# Supplementary Note: Substitutions in a Nanobody Against a Helix-Turn-Helix Domain Protein

The target was a helix-turn-helix domain-containing protein from Planctomycetia, and the binder was a nanobody; each chain is numbered sequentially as shown.

Target sequence: MQSHNANVVPAAAALITVAELANLLGVSVRTVWRKESTGYLPHPVRIGGLVRWRRNEIMQWIEDGCPKPGKQ

Starting nanobody sequence: DVQLQASGGGSVQAGGSLRLSCVASQNLDDFFPMGWYRQVPGSQRERVALIISKKTFYAGSVEGRFTISRDNAKNSIYLQMNNLKPEDSAVYYCRASDDDDYWGQGTQVTVSS

A model of the two together, with the target as the first chain:
Amino acid sequence: MQSHNANVVPAAAALITVAELANLLGVSVRTVWRKESTGYLPHPVRIGGLVRWRRNEIMQWIEDGCPKPGKQ
Amino acid sequence: DVQLQASGGGSVQAGGSLRLSCVASQNLDDFFPMGWYRQVPGSQRERVALIISKKTFYAGSVEGRFTISRDNAKNSIYLQMNNLKPEDSAVYYCRASDDDDYWGQGTQVTVSS
């Protein structure tokens, strides 16, 4: 039942990597970066040079049908 | 340039079944979302079903009766419609998204009582 080092990253569960986002969307990491570069995705969070997305924001965006960005 | 061809519509009595098909002109591996929408004259196009990776989402009015699926080898998505009701009558449109949305031309479904 206990996992090794499971207590290390509770905050990381709220933010997801490009690889995790690609898996959620069923596309390649290259496609995720392409869509980020064109402004198609919800805005990422930048932390010390790292790029992450808020899991809850991504999940809501998916439930909304992945609407095009630029709508308030 | 992606072209989507929708088919499988027709006339059916209430309680019947239809299977809609949507064939893309190219591979859909990096497309999301994909889905089916329907529209009655004078109303906005309504979301019926979406598929994103392995997850599916349905409008409450069709849940348990409709099933969306995809076949990547055939560049296709499908909508199996069971226990059809007159309220399901509409033009059904498939959608596949990249940076832009691509829509099929529509296929008419008519359910008579």
């Amino acid at each position: 039942m206990q996992s090794h080092n499971a207590n290390v990253v509770p905050a990381a569960a709220a933010l997801i990597t490009v690889a995790e986002l690609a898996n959620l969307l069923g596309v390649s990491v290259r496609t995720v970066w392409r869509k980020e570069s064109t402004g198609y995705l919800p805005h990422p969070v930048r932390i010390g040079g790292l790029v992450r997305w808020r899991r809850n924001e991504i999940m809501q965006w998916i439930e909304d049908g992945c609407p095009k960005p630029g709508k308030q | 340039d992606v072209q989507l061809q929708a088919s499988g519509g027709g006339s059916v009595q209430a309680g019947g079944s239809l299977r809609l098909s949507c064939v893309a002109s190219q591979n859909l591996d990096d497309f999301f979302p994909m889905g089916w929408y329907r529209q009655v004259p004078g109303s906005q196009r309504e979301r019926v079903a979406l598929i994103i990776s392995k997850k599916t989402f349905y409008a409450g009015s069709v849940e348990g009766r409709f099933t969306i699926s995809r076949d990547n080898a055939k560049n296709s998505i499908y909508l199996q419609m069971n226990n059809l009701k007159p309220e399901d009558s509409a033009v059904y449109y498939c959608r596949a998204s990249d940076d832009d949305d691509y829509w099929g031309q529509g296929t008419q479904v008519t359910v008579s009582s």

Structures and changes in binding alike were computed, not measured.

## D101->E

The first design changed one CDR3 residue of the starting nanobody, which served as the first working design. D101 lay near the target's K68 without making a firm contact. As for D101->E, the binder was predicted to end up binding about as well as before, so D101 was kept. E101 made no steady contact either. The modelled pose shifted: the binder's F31 gained packing against target V27, T31 and K35, while its neighbour F32 lost L25, V27 and K35. Aspartate and glutamate are both acidic, and the exchange of one phenylalanine's contacts for another's may have roughly balanced.

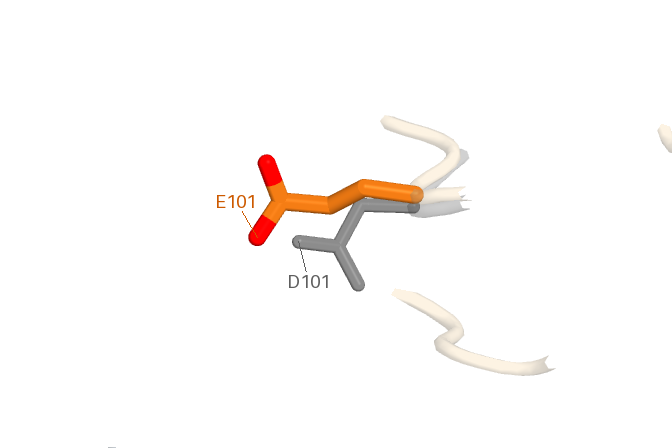
D101->E in close-up, with the old side chain gray, the new one orange, and no target residue (blue in these views) close enough to be drawn. Throughout, dashed lines are the polar contacts of just the one model drawn; the text counts only contacts that most of the models share.

## D30->Y + L50->P + S97->Y

This design altered all three CDRs. In CDR1, D30 packed against target V27 and T31, and its side chain hydrogen-bonded to T31 and to the backbone of S28. In CDR2, L50 packed on G65. In CDR3, S97 sat close to Y40 with little real contact. With D30->Y + L50->P + S97->Y in place, the binder was predicted to underperform the working design, and none of the three was kept. The new side chains could not be placed reliably, so their contacts are unknown. One plausible factor is the loss of D30's acidic group, but the three effects cannot be separated.

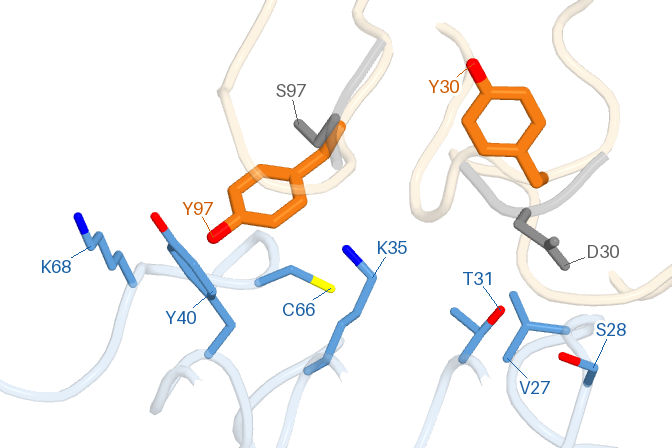
D30->Y and S97->Y in close-up, with target residues including V27, S28, T31, Y40 and K68.

## I52->Y + S53->D + R95->H + D100->R

Two CDR2 and two CDR3 residues changed here. I52 packed on target L25 and I62, and R95 hydrogen-bonded through its side chain to the backbone of G65. S53 lay beside the N23 to G26 stretch, and D100 beside K68, both only loosely. Evaluated: I52->Y + S53->D + R95->H + D100->R. This binder was predicted to bind more weakly than the working design, which stayed unchanged. The model gave no dependable placement for the new residues. Putting a positively charged arginine near the target's K68 could have been unfavorable, though any of the other changes may have mattered more.

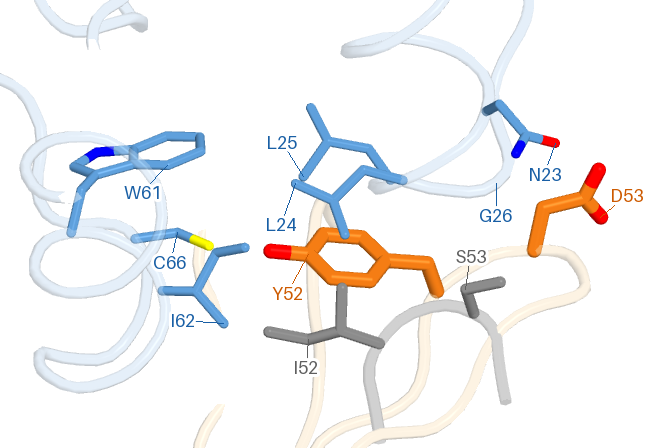
I52->Y and S53->D in close-up, with target residues including L24, L25, G26, I62 and C66.

## P33->S + S53->A + F57->L

P33, in CDR1, packed on target C66, and F57, in CDR2, packed on I62. S53 again had only loose contact with N23 through G26. The thing to know about P33->S + S53->A + F57->L is that it was predicted to weaken the interaction with the target, so all three were dropped. No trustworthy arrangement of the new side chains emerged. Serine is more polar than proline, and leucine lacks phenylalanine's aromatic ring, so poorer nonpolar packing at C66 and I62 is a reasonable guess.

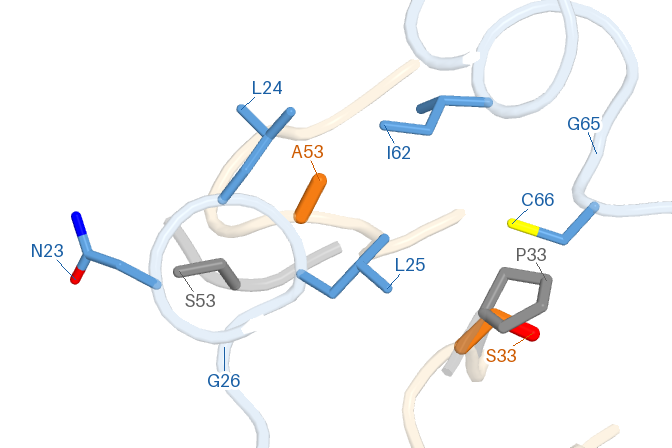
P33->S and S53->A in close-up, with target residues including L24, L25, G26, G65 and C66.

## F32->V + S53->L + D98->V

F32, in CDR1, was the binder's broadest nonpolar contact, packing on target L25, V27, K35, W61 and C66. In CDR3, D98 made a hydrogen bond to K35 through its own backbone, while S53 remained at the edge of the N23 to G26 stretch. As for F32->V + S53->L + D98->V, the binder was predicted to end up binding worse, and the working design was retained. The altered interface was not resolved with confidence. Valine is much smaller than phenylalanine and has no ring, so it probably could not cover the same surface; the other two changes may also have contributed.

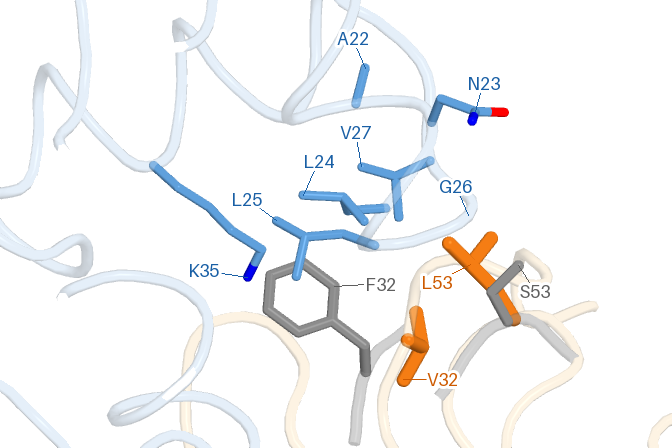
F32->V and S53->L in close-up, the variant laid onto the earlier pose, with target residues including L24, L25, G26, V27 and K35.

## D98->S

This design tested CDR3 position 98 alone. D98 held target K35 through a hydrogen bond from the binder's backbone. With D98->S in place, the binder was predicted to match the working design, and D98 was kept. S98 made the same backbone hydrogen bond, which does not depend directly on the side chain. Elsewhere, D30 gained a salt bridge with target R34 as D99 lost one, and K55 gained packing on L24. The retained bond and the exchanged salt bridges are consistent with the unchanged prediction.

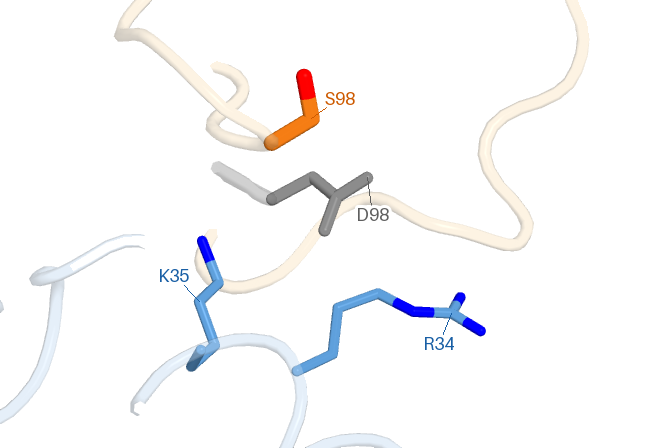
D98->S in close-up, with target residues R34 and K35.

## D30->E + S53->G + K55->S

D30 still packed on target V27 and T31 and hydrogen-bonded to T31 and the S28 backbone. S53 was loosely placed along N23 to G26, and K55, also in CDR2, came near L24 and M59 without settling on either. Evaluated: D30->E + S53->G + K55->S. This binder was predicted to bind more strongly than the working design, and all three substitutions were carried forward.

E30 kept its packing on V27 and its hydrogen bond to T31. G53 stayed a loose neighbour of L25, G26 and V27. S55 packed on L25, and its side chain hydrogen-bonded to the backbones of L24 and G26. The pose shifted: D29 gained a salt bridge with R34 and F31 gained K35 and L41, while F32 lost L25, V27 and K35. The small, polar serine's new hydrogen bonds may have helped, but the three contributions were not isolated.

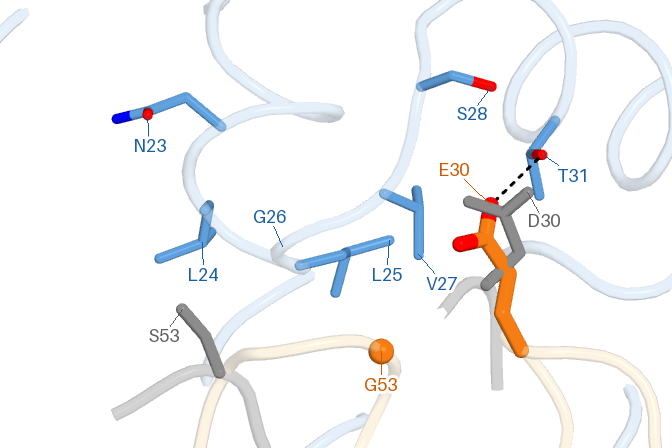
D30->E and S53->G in close-up, with target residues including L25, G26, V27, S28 and T31.

## L50->F + G53->S + S97->Y

In the updated working design, L50 packed on target I62 and G65. G53 lay loosely beside L25, G26 and V27, and S97 beside G65 and C66. The thing to know about L50->F + G53->S + S97->Y is that it was predicted to weaken the interaction with the target greatly, and L50, G53 and S97 stayed. No reliable contacts could be assigned to the replacements. Phenylalanine and tyrosine are bulkier than the residues they replaced, so crowding is possible, but not demonstrated.

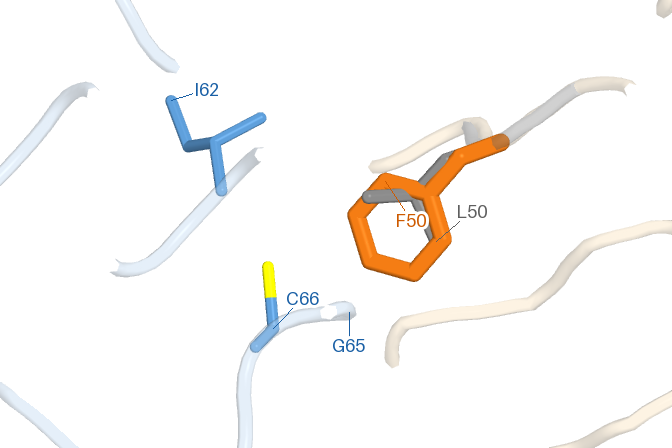
L50->F in close-up, the variant laid onto the earlier pose, with target residues I62, G65 and C66.

## F31->M + I52->W + R95->S

F31, in CDR1, packed on target T31, K35, L41 and W61. I52 packed on L25 and C66, and R95's side chain hydrogen-bonded to the G65 backbone. As for F31->M + I52->W + R95->S, the binder was predicted to end up binding much worse, and nothing was carried forward. Again the new side chains had no dependable positions. Methionine removes an aromatic ring and serine removes arginine's long, charged side chain, so either could have cost contacts; tryptophan's extra bulk is another candidate.

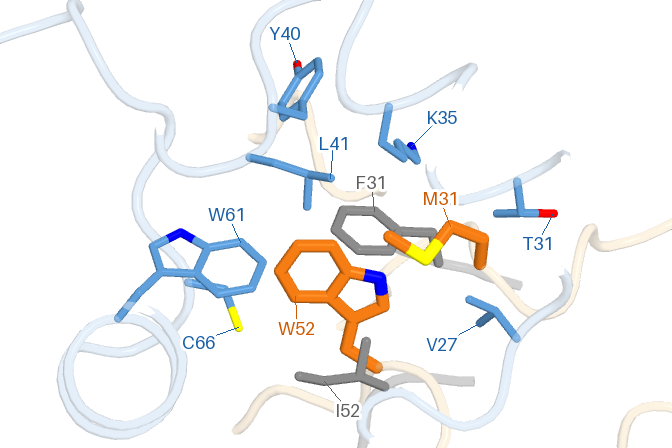
F31->M and I52->W in close-up, with target residues including T31, K35, L41, W61 and C66.

## D29->Y + I52->M + G53->F

D29, in CDR1, formed salt bridges with target R34 and K35. I52 packed on L25 and C66, and G53 remained a loose neighbour of L25, G26 and V27. With D29->Y + I52->M + G53->F in place, the binder was predicted to underperform the working design, which was left as it was. The model did not settle the new contacts. Tyrosine cannot supply aspartate's negative charge for R34 and K35, and phenylalanine is far larger than glycine; either may have counted against this combination.

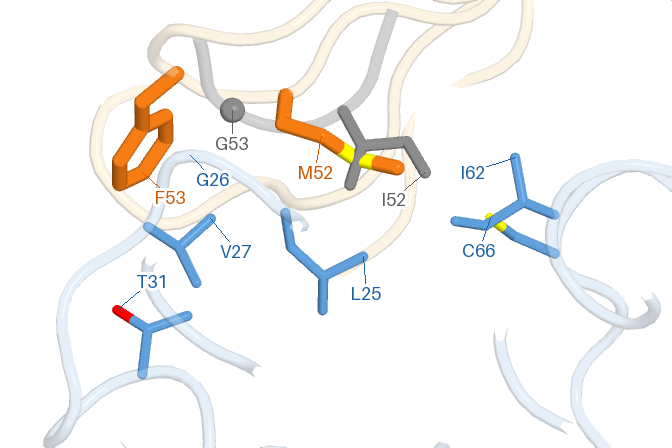
I52->M and G53->F in close-up, with target residues including L25, G26, V27, I62 and C66.

## L28->I + D29->E + I52->V + T56->K

L28 and T56 had no steady contact with the target. D29 held R34 and K35 by salt bridges, and I52 packed on L25 and C66. Evaluated: L28->I + D29->E + I52->V + T56->K. This binder was predicted to bind far more strongly than the working design, and all four substitutions were carried forward. Yet the visible contacts shrank: E29 lost both salt bridges, V52 kept only L25, L50 lost I62, and I28 and K56 touched nothing steadily. The contacts therefore do not explain the large predicted gain, and no single substitution can be credited.

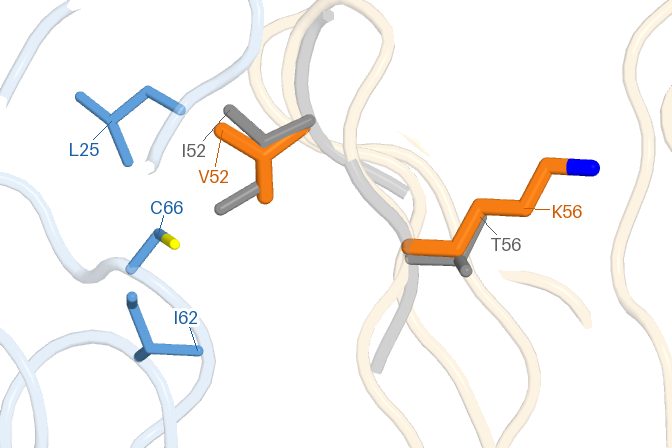
I52->V and T56->K in close-up, with target residues L25, I62 and C66.

## P33->V

This design isolated CDR1 position 33, where P33 packed on target C66. The thing to know about P33->V is that it was predicted to strengthen the interaction with the target, and V33 was carried forward. V33 still packed on C66. F32 gained V27 and T31, and the framework residue Y37 gained a side-chain hydrogen bond to the G65 backbone; D99 lost a hydrogen bond to Y40 and a salt bridge with K68. Valine preserved the nonpolar contact, and the gains around it probably outweighed the losses.

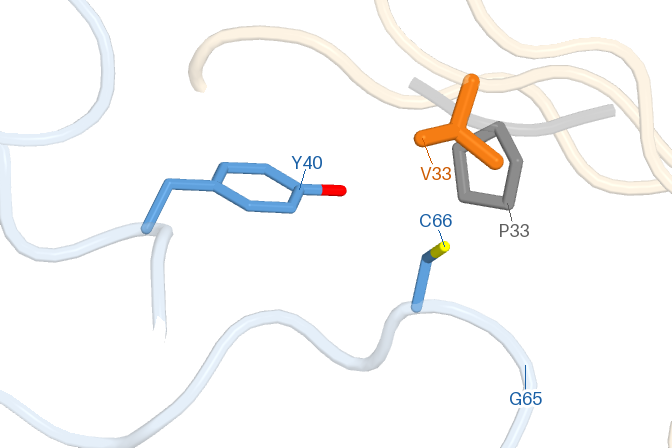
P33->V in close-up, with target residues Y40, G65 and C66.

## F32->L + K54->Y + S55->I + D99->Y

F32 now packed on target V27, T31, K35, Y40, L41 and W61. K54 packed on G26 and paired with it backbone to backbone. S55 packed on L25 and hydrogen-bonded to the L24 and G26 backbones, and D99 made a backbone hydrogen bond to K68. As for F32->L + K54->Y + S55->I + D99->Y, the binder was predicted to end up binding much worse, so all four were rejected.

The pose shifted. L32 kept K35, Y40 and W61 and added L25 and C66, but lost V27, T31 and L41. Y54 made no steady contact, I55 packed on L24, M59 and I62, and Y99 packed on Y40 and K68. V52 gained I62, while Y37 and R47 lost hydrogen bonds to the target's backbone. Isoleucine's side chain cannot hydrogen-bond as serine's does, which probably contributed to the loss.

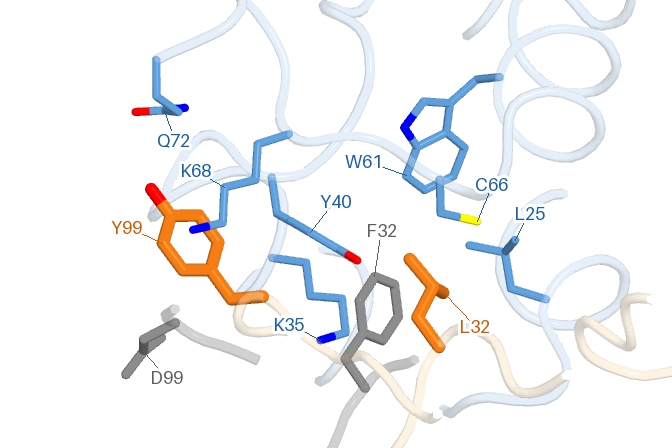
F32->L and D99->Y in close-up, with target residues including K35, Y40, W61, C66 and K68.

## V52->I

This design returned CDR2 position 52 to its original isoleucine, alone. V52 packed on target L25. With V52->I in place, the binder was predicted to match the working design, and V52 was kept. I52 also packed on L25; V33 gained Y40, while K54 lost its packing on G26. Both residues are nonpolar and similar in size, which probably explains their near equivalence.

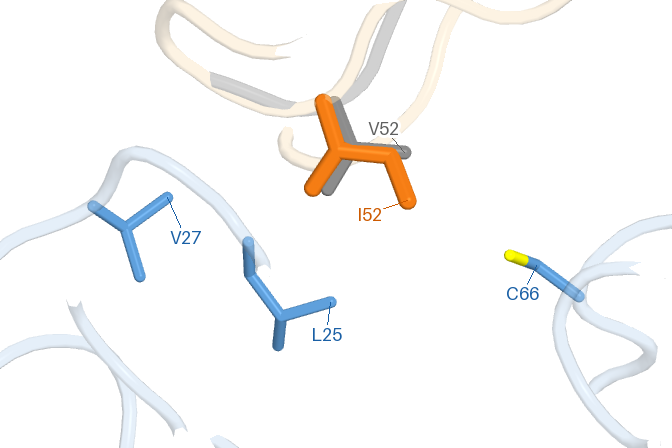
V52->I in close-up, with target residues L25, V27 and C66.

## V33->P + M34->V + V52->I

V33 packed on target C66, V52 packed on L25, and M34 had no steady contact. Evaluated: V33->P + M34->V + V52->I. This binder was predicted to bind far more weakly than the working design, which was retained. P33 still packed on C66, and I52 reached L25, I62 and C66. G53 gained a backbone-to-backbone hydrogen bond with L25, and D99 a salt bridge with R34. F32 exchanged T31 and L41 for L25, and L50 lost C66. Since V52->I alone had changed little, the loss more likely involved V33->P, M34->V or their combination; the contacts do not settle which.

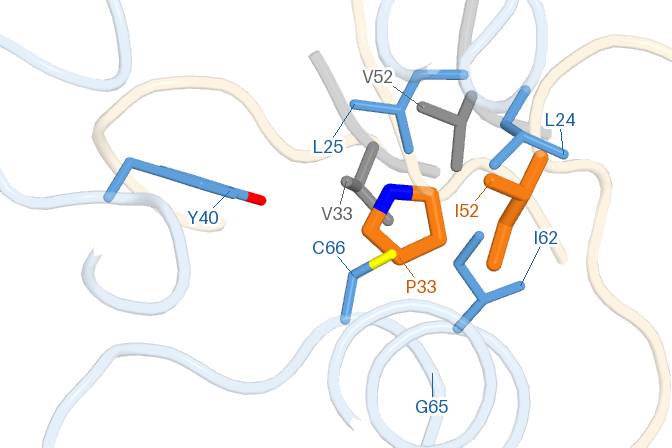
V33->P and V52->I in close-up, with target residues including L25, Y40, I62, G65 and C66.

## F32->W + V52->A + F57->G + D100->K

F32 packed across target V27, T31, K35, Y40, L41 and W61, V52 on L25, and F57 on I62; D100 lay loosely near K68. The thing to know about F32->W + V52->A + F57->G + D100->K is that it was predicted to weaken the interaction with the target greatly, and the working design did not change. The replacement contacts remained uncertain. Alanine and glycine offer far less nonpolar surface than valine and phenylalanine, a likely but unisolated cost.

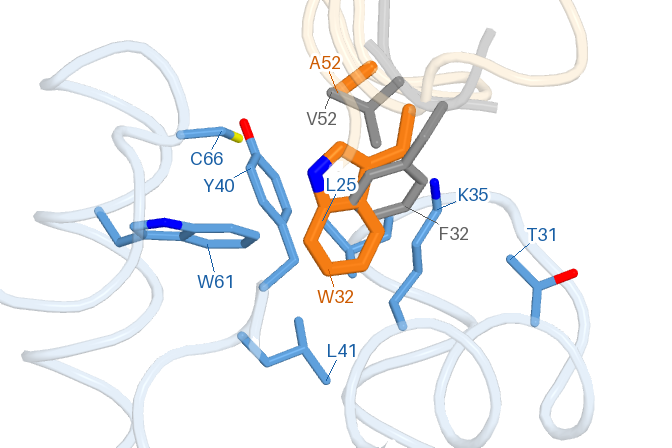
F32->W and V52->A in close-up, with target residues including L25, T31, K35, Y40 and W61.

## F57->Y + R95->K + S97->P

F57 packed on target I62. R95's side chain hydrogen-bonded to Y40 and to the backbones of G65 and C66, and S97 hydrogen-bonded to Y40. As for F57->Y + R95->K + S97->P, the binder was predicted to end up binding much worse, and none was kept. Y57 still packed on I62 and added a hydrogen bond to the L24 backbone, but K95 made no steady contact and P97 only came close to Y40, C66 and K68. F32 exchanged T31 for L25, V52 gained C66, and Y37 and R47 each lost a backbone-directed hydrogen bond. Proline's side chain cannot hydrogen-bond, so losing the polar contacts at 95 and 97 probably outweighed the gain at 57.

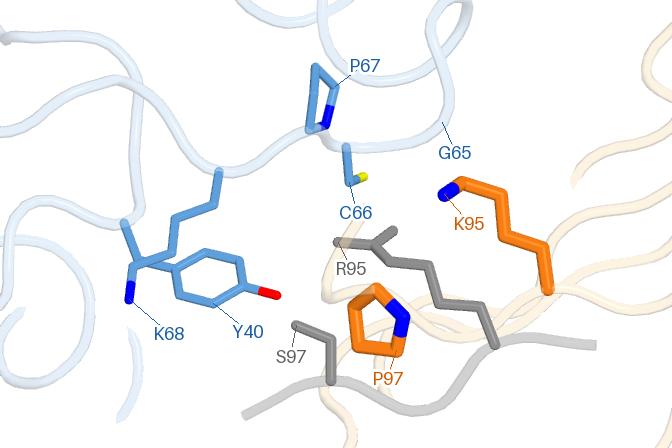
R95->K and S97->P in close-up, with target residues including Y40, G65, C66 and K68.

## Final design

The P33->V design, which also carried the seven earlier accepted substitutions, remained the overall best and was predicted to bind far better than the starting nanobody.

Final nanobody sequence: DVQLQASGGGSVQAGGSLRLSCVASQNIEEFFVMGWYRQVPGSQRERVALIVGKSKFYAGSVEGRFTISRDNAKNSIYLQMNNLKPEDSAVYYCRASDDDDYWGQGTQVTVSS

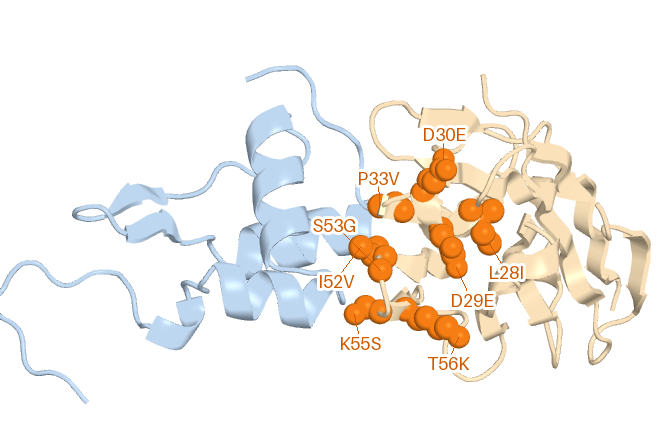
The whole final complex, with the target pale blue, the binder pale orange, and the side chains that differ from the start shown as orange spheres.

## What this target wants from a binder

The predictions favor an aromatic, nonpolar centre with polar contacts around it. At binder position 32, phenylalanine spans target V27, T31, K35, Y40, L41 and W61; valine, leucine and tryptophan all appeared in weaker combinations. Position 33 favors valine against C66, the clearest single-residue result. Position 52 suits valine or isoleucine against L25, whereas designs with larger or smaller replacements fared worse. Leucine at 50 and phenylalanine at 57 are best kept, although their replacements were never tested alone.

Around this centre, the predictions favor arginine at 95 and serine at 97, which bond to Y40, with R95 also reaching the G65 and C66 backbones. Serine at 55 suits the L24 and G26 backbones, and Y37 and R47 add further backbone-directed hydrogen bonds. Acidic residues at 98 and 99 suit the lysine-rich surface, though serine at 98 was tolerated. What to avoid, with the doubt that combined changes impose, is bulk at 50 or 53, loss of nonpolar surface at 32 or 57, and loss of hydrogen-bonding side chains at 55, 95 or 97.